# Substitutions in a nanobody against a bacteriocin immunity protein

The target is a bacteriocin immunity protein from Candidatus Pacearchaeota archaeon.

Target sequence: MAKNDYEKKTAKEMLNLVEQYIKSQDKKPFAEKLNKLSNDVYYKNQSRVSQKMIDLSLAIHSFTQACLSGGRFQDLEEFVPDLKEIIGG

Starting nanobody, numbered sequentially along the chain: EVQLVESGGGLVQAGGSLRLSCAASGSTFSTYPMGWYRQAPGKQRVVVASISSNGHTYYSNSVKGRFTISRDNAKNTVYLQMNSLKPEDTAVYYCWLLDESNTMYWGQGTQVTVSS

This is the structural model for those sequences.
Amino acid sequence: MAKNDYEKKTAKEMLNLVEQYIKSQDKKPFAEKLNKLSNDVYYKNQSRVSQKMIDLSLAIHSFTQACLSGGRFQDLEEFVPDLKEIIGG
Amino acid sequence: EVQLVESGGGLVQAGGSLRLSCAASGSTFSTYPMGWYRQAPGKQRVVVASISSNGHTYYSNSVKGRFTISRDNAKNTVYLQMNSLKPEDTAVYYCWLLDESNTMYWGQGTQVTVSS
Repeated sequence: MAKNDYEKKTAKEMLNLVEQYIKSQDKKPFAEKLNKLSNDVYYKNQSRVSQKMIDLSLAIHSFTQACLSGGRFQDLEEFVPDLKEIIGG
Repeated sequence: EVQLVESGGGLVQAGGSLRLSCAASGSTFSTYPMGWYRQAPGKQRVVVASISSNGHTYYSNSVKGRFTISRDNAKNTVYLQMNSLKPEDTAVYYCWLLDESNTMYWGQGTQVTVSS
């Protein structure tokens, strides 16, 4: 998969999961999927994405890790504009 | 096990500055991702800033241009320089760290209060 194709496909998947997280009463499954996906980008796929995507993936991974470890984070909306920018760019 | 200790919080007038520090202790490590989140009274915790193991940074839109995250790996310490403070920055600020095993640690927090 070409570099731009991987980055945009993955950002779209992240955006879909963020939107599902926001809408769902049971947020845990979407936080788990976001945590795994962002972890894979940050730790395993940096060469396939832009620096913006790397930095965003760390932020998403750390936030979802905190949620899953007993933190009460509700504010994933902050990542939506950055994900949309990557998808559109 | 890692312990994180925040310091540098306090009372400050709007437009002022504070510098938060977060010292990591408890195990030998090279460079781990670290960052800050905050929680205002009656609100959810929100991301403030993060710094990657390679030193790259991310900021929430509410703090971009006003806050700077940095690190001193020799001291195992991360800093948050907060300039142009506003009353809406009033919160408890928590430092966090992710280790190699994806275990997240955070401290007890430091209070920042910005008066108008």

Every structure and binding outcome here comes from computational prediction, and none from measurement.

## Design 1: S52Y

The S52Y variant, altered in CDR2, is predicted to bind less well. The binder's S52 only grazes target Y42 and L58, and with tyrosine there the complex cannot be placed reliably. The ring may be too large for the space. The starting nanobody remains the parent sequence.

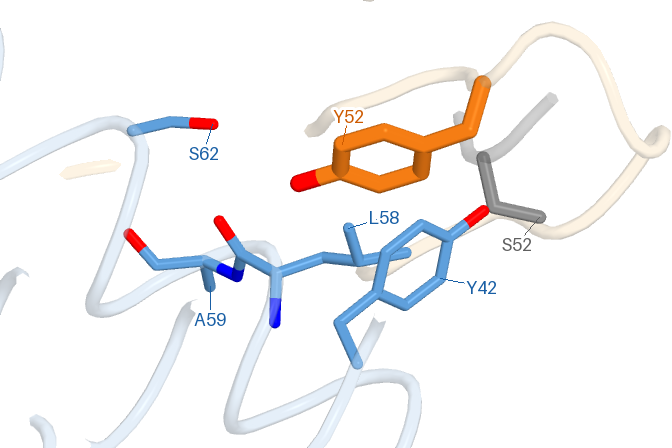
S52Y near target Y42 and L58, with the old side chain gray, the new one orange and target residues blue. Throughout, dashed lines are the polar contacts of just the one model drawn; the text follows the consensus of the predictions, so the two can differ.

## Design 2: T57S and Y58W

If the binder takes on T57S and Y58W in CDR2, its predicted engagement is enhanced. Position 57 brushes target D55 either way. Tyrosine 58 lies against target D55, L56, A59 and F79 and hydrogen bonds to D82, whereas tryptophan covers A59, F63, E78 and F79.

The broader ring plausibly suits this partly aromatic patch, though neither substitution is tested alone. Binder W106 loses its contact with target A66. Both substitutions enter the parent sequence.

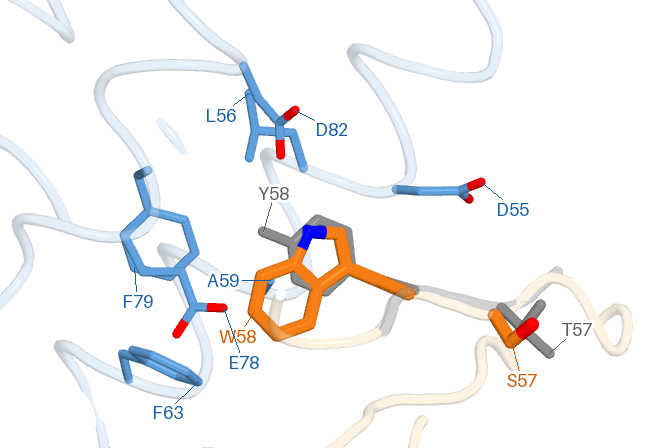
Y58W and T57S with target D55, A59, F63, E78 and F79.

## Design 3: L98K

Modelling indicates that L98K, in CDR3, hurts binding badly. Leucine rests against target H61, S62 and Q65, while the lysine variant has no dependable placement. Partly burying a charge without a partner is one possible cost. The parent sequence keeps leucine.

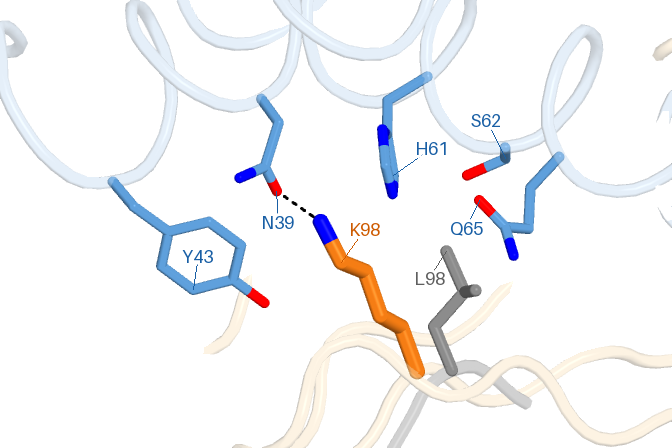
L98K beside target H61, S62 and Q65.

## Design 4: H56L

Under H56L, in CDR2, predicted affinity goes down. Histidine sits against target Q51, and the leucine complex is too uncertain to interpret. A purely hydrophobic side chain may be a poor neighbour for that polar amide. The substitution is dropped.

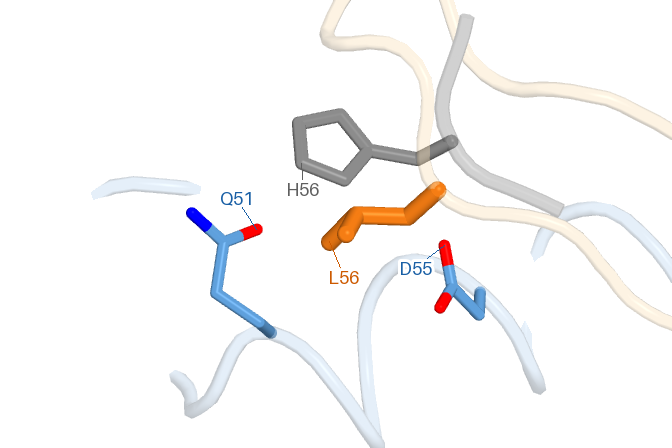
H56L beside target Q51 and D55.

## Design 5: S52P

In predicted binding, the S52P variant is impaired. Serine contacts target Y42 in the parent sequence; proline meets target L58 instead, and binder W58 loses target F63. Proline's restricted backbone may reshape CDR2, which would explain an effect several residues away. Serine stays.

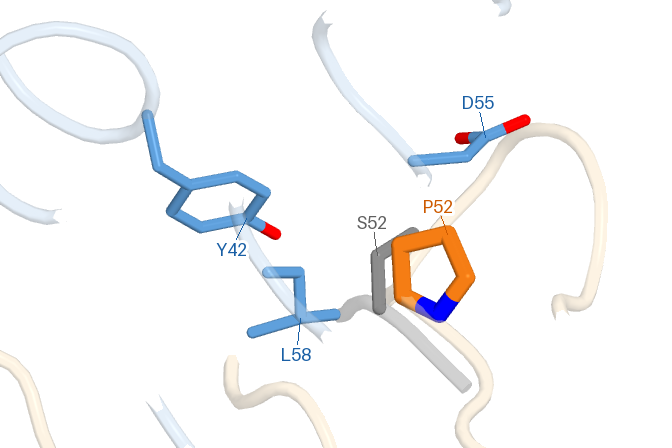
S52P with target Y42, D55 and L58.

## Design 6: W58Y and M104F

With W58Y and the CDR3 substitution M104F, engagement is expected to be preserved. Tyrosine recovers its earlier contacts, including the hydrogen bond to target D82, and phenylalanine covers target S62, Q65 and A66 as methionine does. The binder's framework residues Q44, R45 and V47 gain contacts, while its N61 loses a backbone hydrogen bond to target E78.

The substitutions may each be neutral or may cancel. The parent sequence is unchanged.

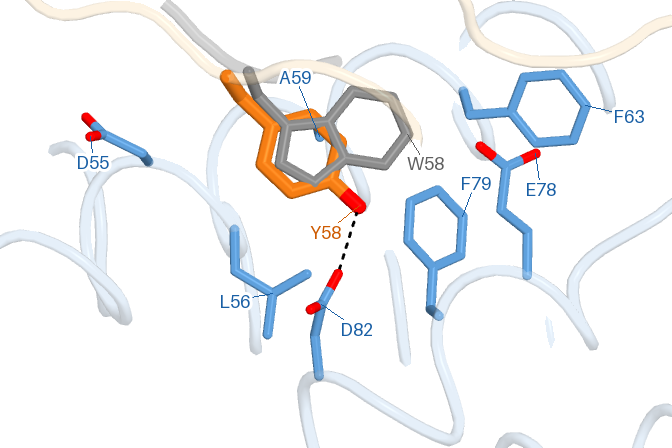
W58Y among target D55, A59, F79 and D82.

## Design 7: P33R and S57L

Evaluated together, P33R and S57L hurt predicted binding severely. The binder's P33, in CDR1, lies against target L58, while its S57 is only marginally in touch with target D55. The variant yields no trustworthy arrangement. A long, charged arginine may fit poorly against leucine, but S57L could contribute too. Neither is kept.

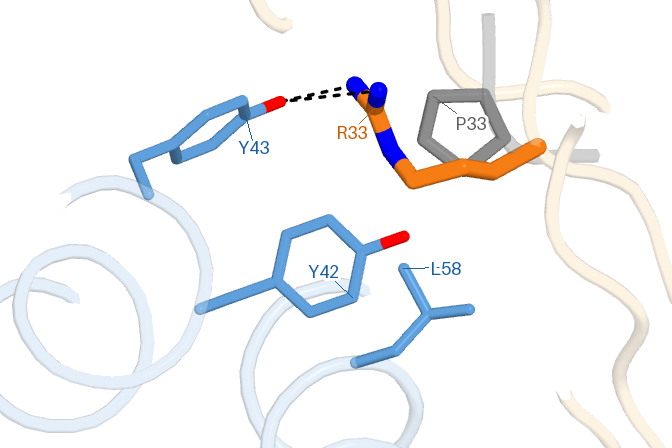
P33R near target Y42, Y43 and L58.

## Design 8: S50T and H56L

Under S50T and H56L, both in CDR2, computed affinity falls. Threonine makes fuller contact than serine with target L58 and A59, and leucine meets target Q51 as histidine does, so the contacts do not explain the loss. H56L is already unfavourable alone, and S50T does not rescue it. Both are discarded.

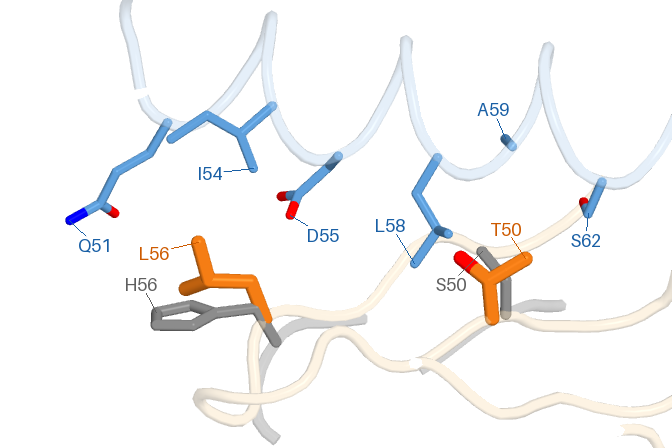
S50T and H56L with target Q51, D55, L58 and A59.

## Design 9: H56S

The H56S variant is greatly improved in predicted binding. Where histidine simply rests against target Q51, serine keeps that contact and hydrogen bonds to both Q51 and D55. Its short hydroxyl side chain seems well matched to these polar groups, offering bonds that leucine cannot. Binder W58 also trades target F63 for D55. H56S joins the parent sequence.

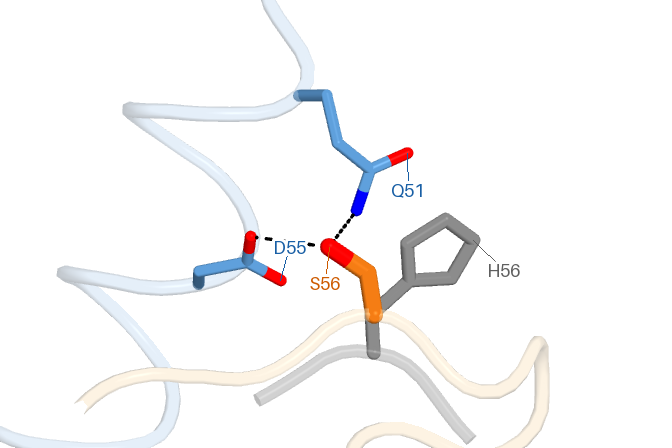
H56S beside target Q51 and D55.

## Design 10: L98F and M104V

If the binder adopts L98F and M104V, its engagement is predicted to weaken. In the current parent sequence, L98 only skims the target. Phenylalanine settles against target Y43, L58 and H61, with a backbone hydrogen bond to Y43, and binder W58 regains target F63.

However, valine loses methionine's contact with target S62, and binder N102 loses its backbone bond to target Q65. These losses may outweigh the gains, and the pair is dropped.

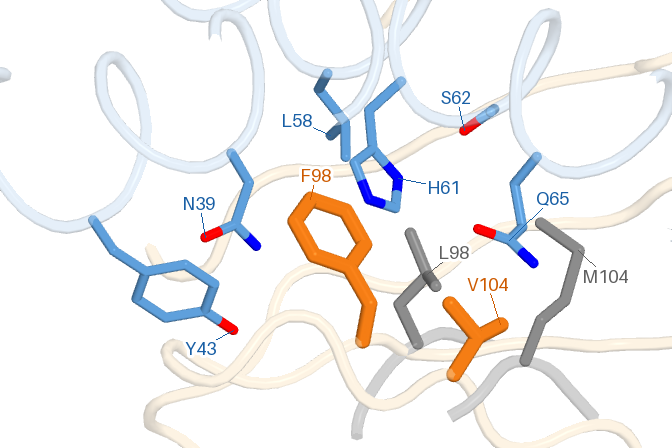
L98F and M104V with target Y43, L58, H61, S62 and Q65.

## Design 11: L98W and N102D

In the model, L98W and N102D together help binding. Tryptophan replaces leucine's glancing contacts with packing across target N39, Y42, Y43, L58 and H61, plus a backbone hydrogen bond to Y43. Further along CDR3, aspartate keeps asparagine's hydrogen bond to target H61 and adds one to N39, giving up the backbone bond to Q65. Binder Y37 gains target S62, while binder W58 loses target D55.

The large ring probably fills space that leucine leaves open, though the credit cannot be divided. Both substitutions pass into the parent sequence.

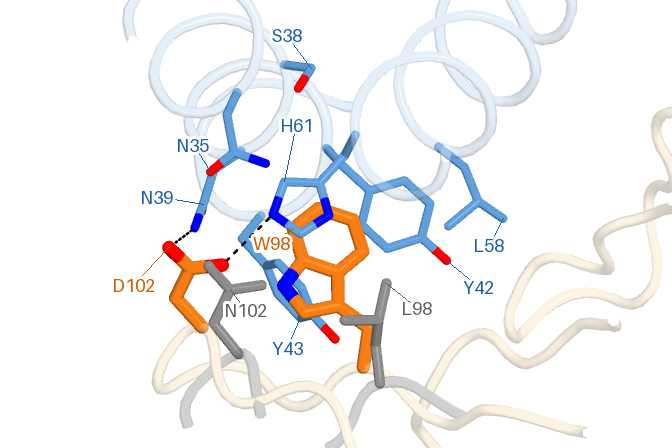
L98W and N102D with target N39, Y42, Y43, L58 and H61.

## Design 12: S52D and S56A

Under S52D and S56A, predicted affinity drops sharply. Aspartate stays against target Y42 and hydrogen bonds to Q51, but brings its negative charge close to target D55. Alanine lacks the hydroxyl that bonds to target Q51 and D55. Binder S53 and N54 also lose their hydrogen bonds to target Y42 and Q51, respectively. Repulsion and a disrupted polar network probably both matter, and the serines are retained.

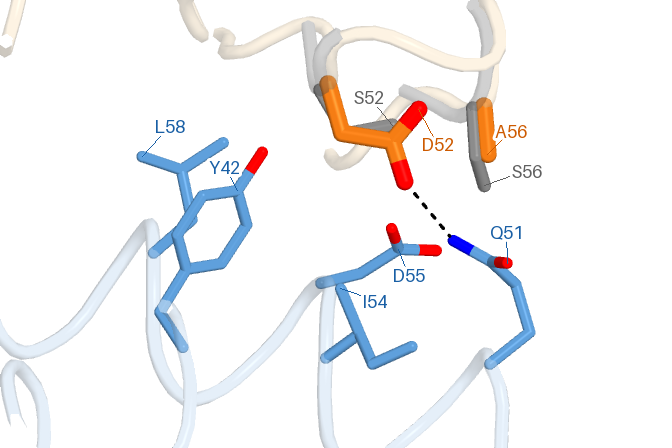
S52D and S56A near target Y42, Q51 and D55.

## Design 13: W58G and W98Y

The variant with W58G and W98Y is strongly impaired in modelled binding, and its position on the target is unresolved. Glycine removes the ring that covers target A59, E78 and F79, while tyrosine shrinks the one beside target Y42, Y43 and H61. Disturbing both aromatic anchors plausibly leaves too little packing. The parent sequence keeps its tryptophans.

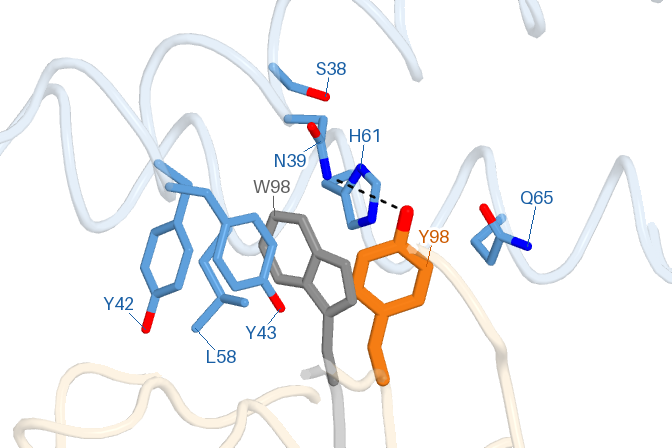
W98Y among target N39, Y42, Y43, L58 and H61.

## Design 14: S50Q

If the binder takes on S50Q, its engagement is expected to suffer. Serine contacts target L58; glutamine adds A59 and hydrogen bonds to target S62 and the D55 backbone. These gains do not explain the result, although fitting a longer polar side chain here may carry a cost in strain or desolvation. Serine remains.

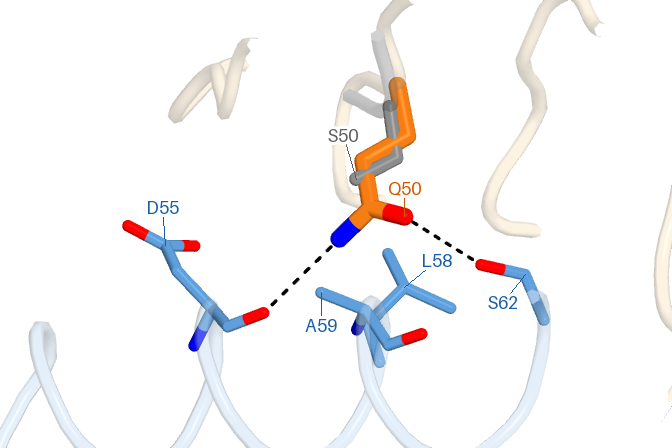
S50Q with target D55, L58, A59 and S62.

## Design 15: S52L

Computationally, S52L hurts binding a great deal. Leucine keeps serine's contact with target Y42 and adds L58, but binder P33 loses target Y43, and binder S53 loses its backbone hydrogen bond to target Y42. Extra bulk may push the neighbouring residues away, consistent with every other replacement of S52. The parent sequence stands.

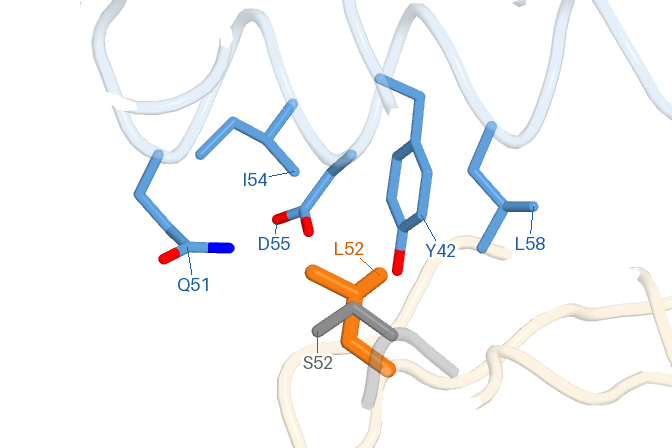
S52L beside target Y42 and L58.

## Design 16: W58F and D102R

Under W58F and D102R, modelled affinity falls steeply. Phenylalanine holds target A59 and F79 but not E78, which also loses its bond to the backbone of binder N61. Arginine leans on target N39 without aspartate's hydrogen bonds to N39 and H61. Either the smaller ring or the long, oppositely charged side chain could be responsible. Neither is carried forward.

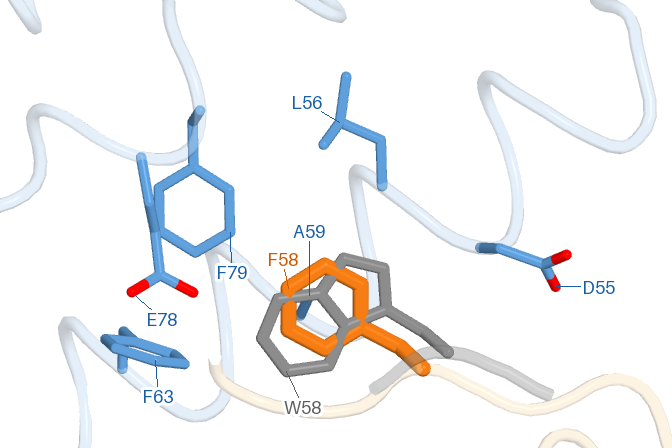
W58F near target A59, E78 and F79.

## Design 17: S56E and D102A

Predicted binding is much poorer for the variant with S56E and D102A. Glutamate loses serine's hydrogen bonds to target Q51 and D55 and puts a like charge near D55. Alanine cannot make aspartate's bonds to target N39 and H61, and scarcely reaches N39. The backbone bond from binder N61 to target E78 also disappears. Polar losses in both loops likely add up, and the pair is set aside.

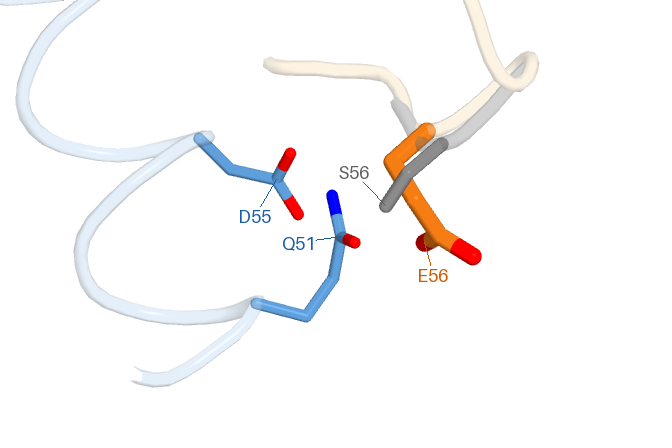
S56E beside target Q51 and D55.

## Design 18: W98T and D99M

With W98T and D99M in CDR3, engagement is predicted to decline. Threonine preserves the backbone hydrogen bond to target Y43 but none of tryptophan's packing, and position 99 stays peripheral with either residue. Binder E100 gains a backbone bond to target N39, while binder Y37 loses target S62. The missing ring is the likelier cause, though it is not isolated. Both substitutions are dropped.

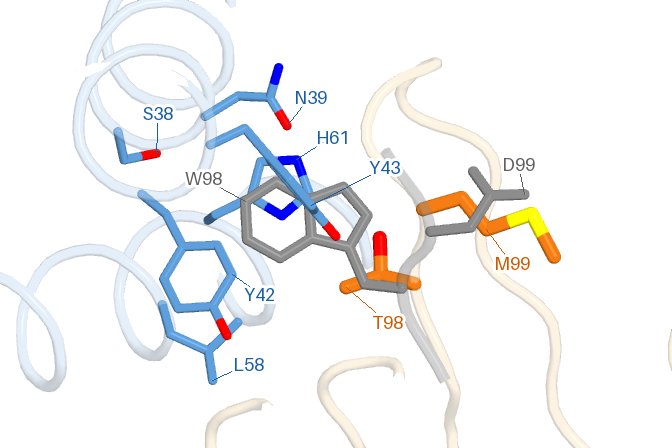
W98T and D99M with target N39, Y42, Y43 and H61.

## Design 19: I51V and D102S

Modelled together, I51V and D102S hurt binding. Position 51, in CDR2, just brushes target L58 with either side chain. Serine 102 keeps the hydrogen bonds to target N39 and H61 and adds a backbone bond to Q65. Binder W98 gains a bond to target H61, while binder Y37 loses target S62. The contacts offer no clear explanation, and the parent sequence is retained.

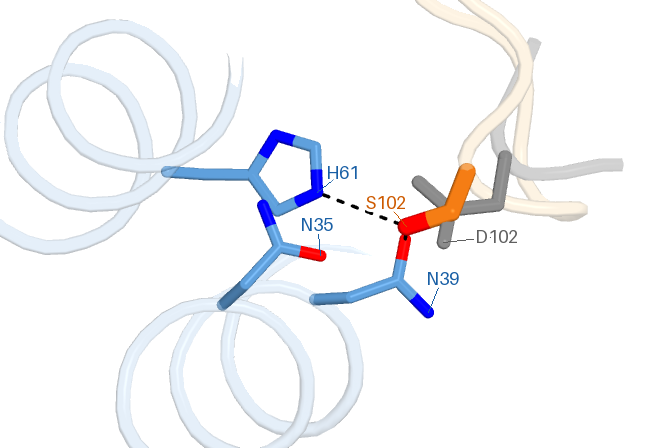
D102S near target N35, N39 and H61.

## What the target wants from a binder

The best sequence is that of design 11, which carries H56S, T57S, Y58W, L98W and N102D and is predicted to bind far better than the starting nanobody.

Final sequence: EVQLVESGGGLVQAGGSLRLSCAASGSTFSTYPMGWYRQAPGKQRVVVASISSNGSSWYSNSVKGRFTISRDNAKNTVYLQMNSLKPEDTAVYYCWLWDESDTMYWGQGTQVTVSS

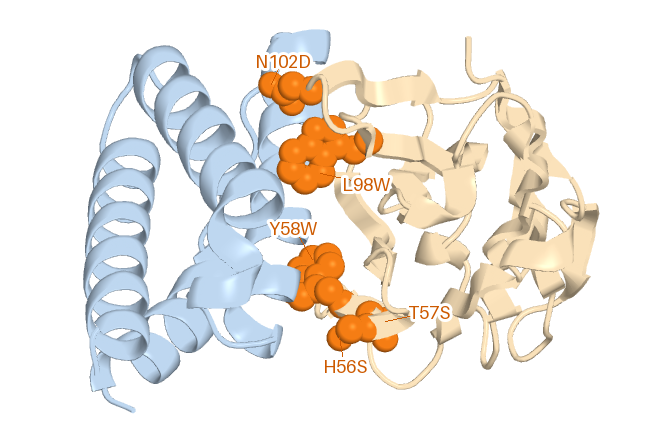
The final complex, with the target pale blue, the binder pale orange and side chains that differ from the start as orange spheres.

The predictions favour large aromatic side chains at binder positions 58 and 98. W58 covers target A59, E78 and F79, although tyrosine does about as well when paired with M104F. W98 spans target N39, Y42, Y43, L58 and H61. Binder P33, W96 and M104 supply further packing, supported by framework residues Y37, Q44 and V47.

Around this packing, short polar side chains are preferred. Serine at binder position 56, bonding to target Q51 and D55, gives the only large predicted gain traceable to a single substitution. Aspartate at 102 appears to suit target N39 and H61, though it is only ever changed alongside another residue. Binder positions 50 and 52 fare best as serine.

The predictions argue against bulk or proline at binder position 52, leucine at 56, and lysine at 98. Paired substitutions also suggest avoiding negative charge near target D55, arginine at binder positions 33 and 102, and small residues in place of W58 or W98. Added contacts alone are a poor guide, since S50Q and S52L each touch more of the target and still lower predicted affinity.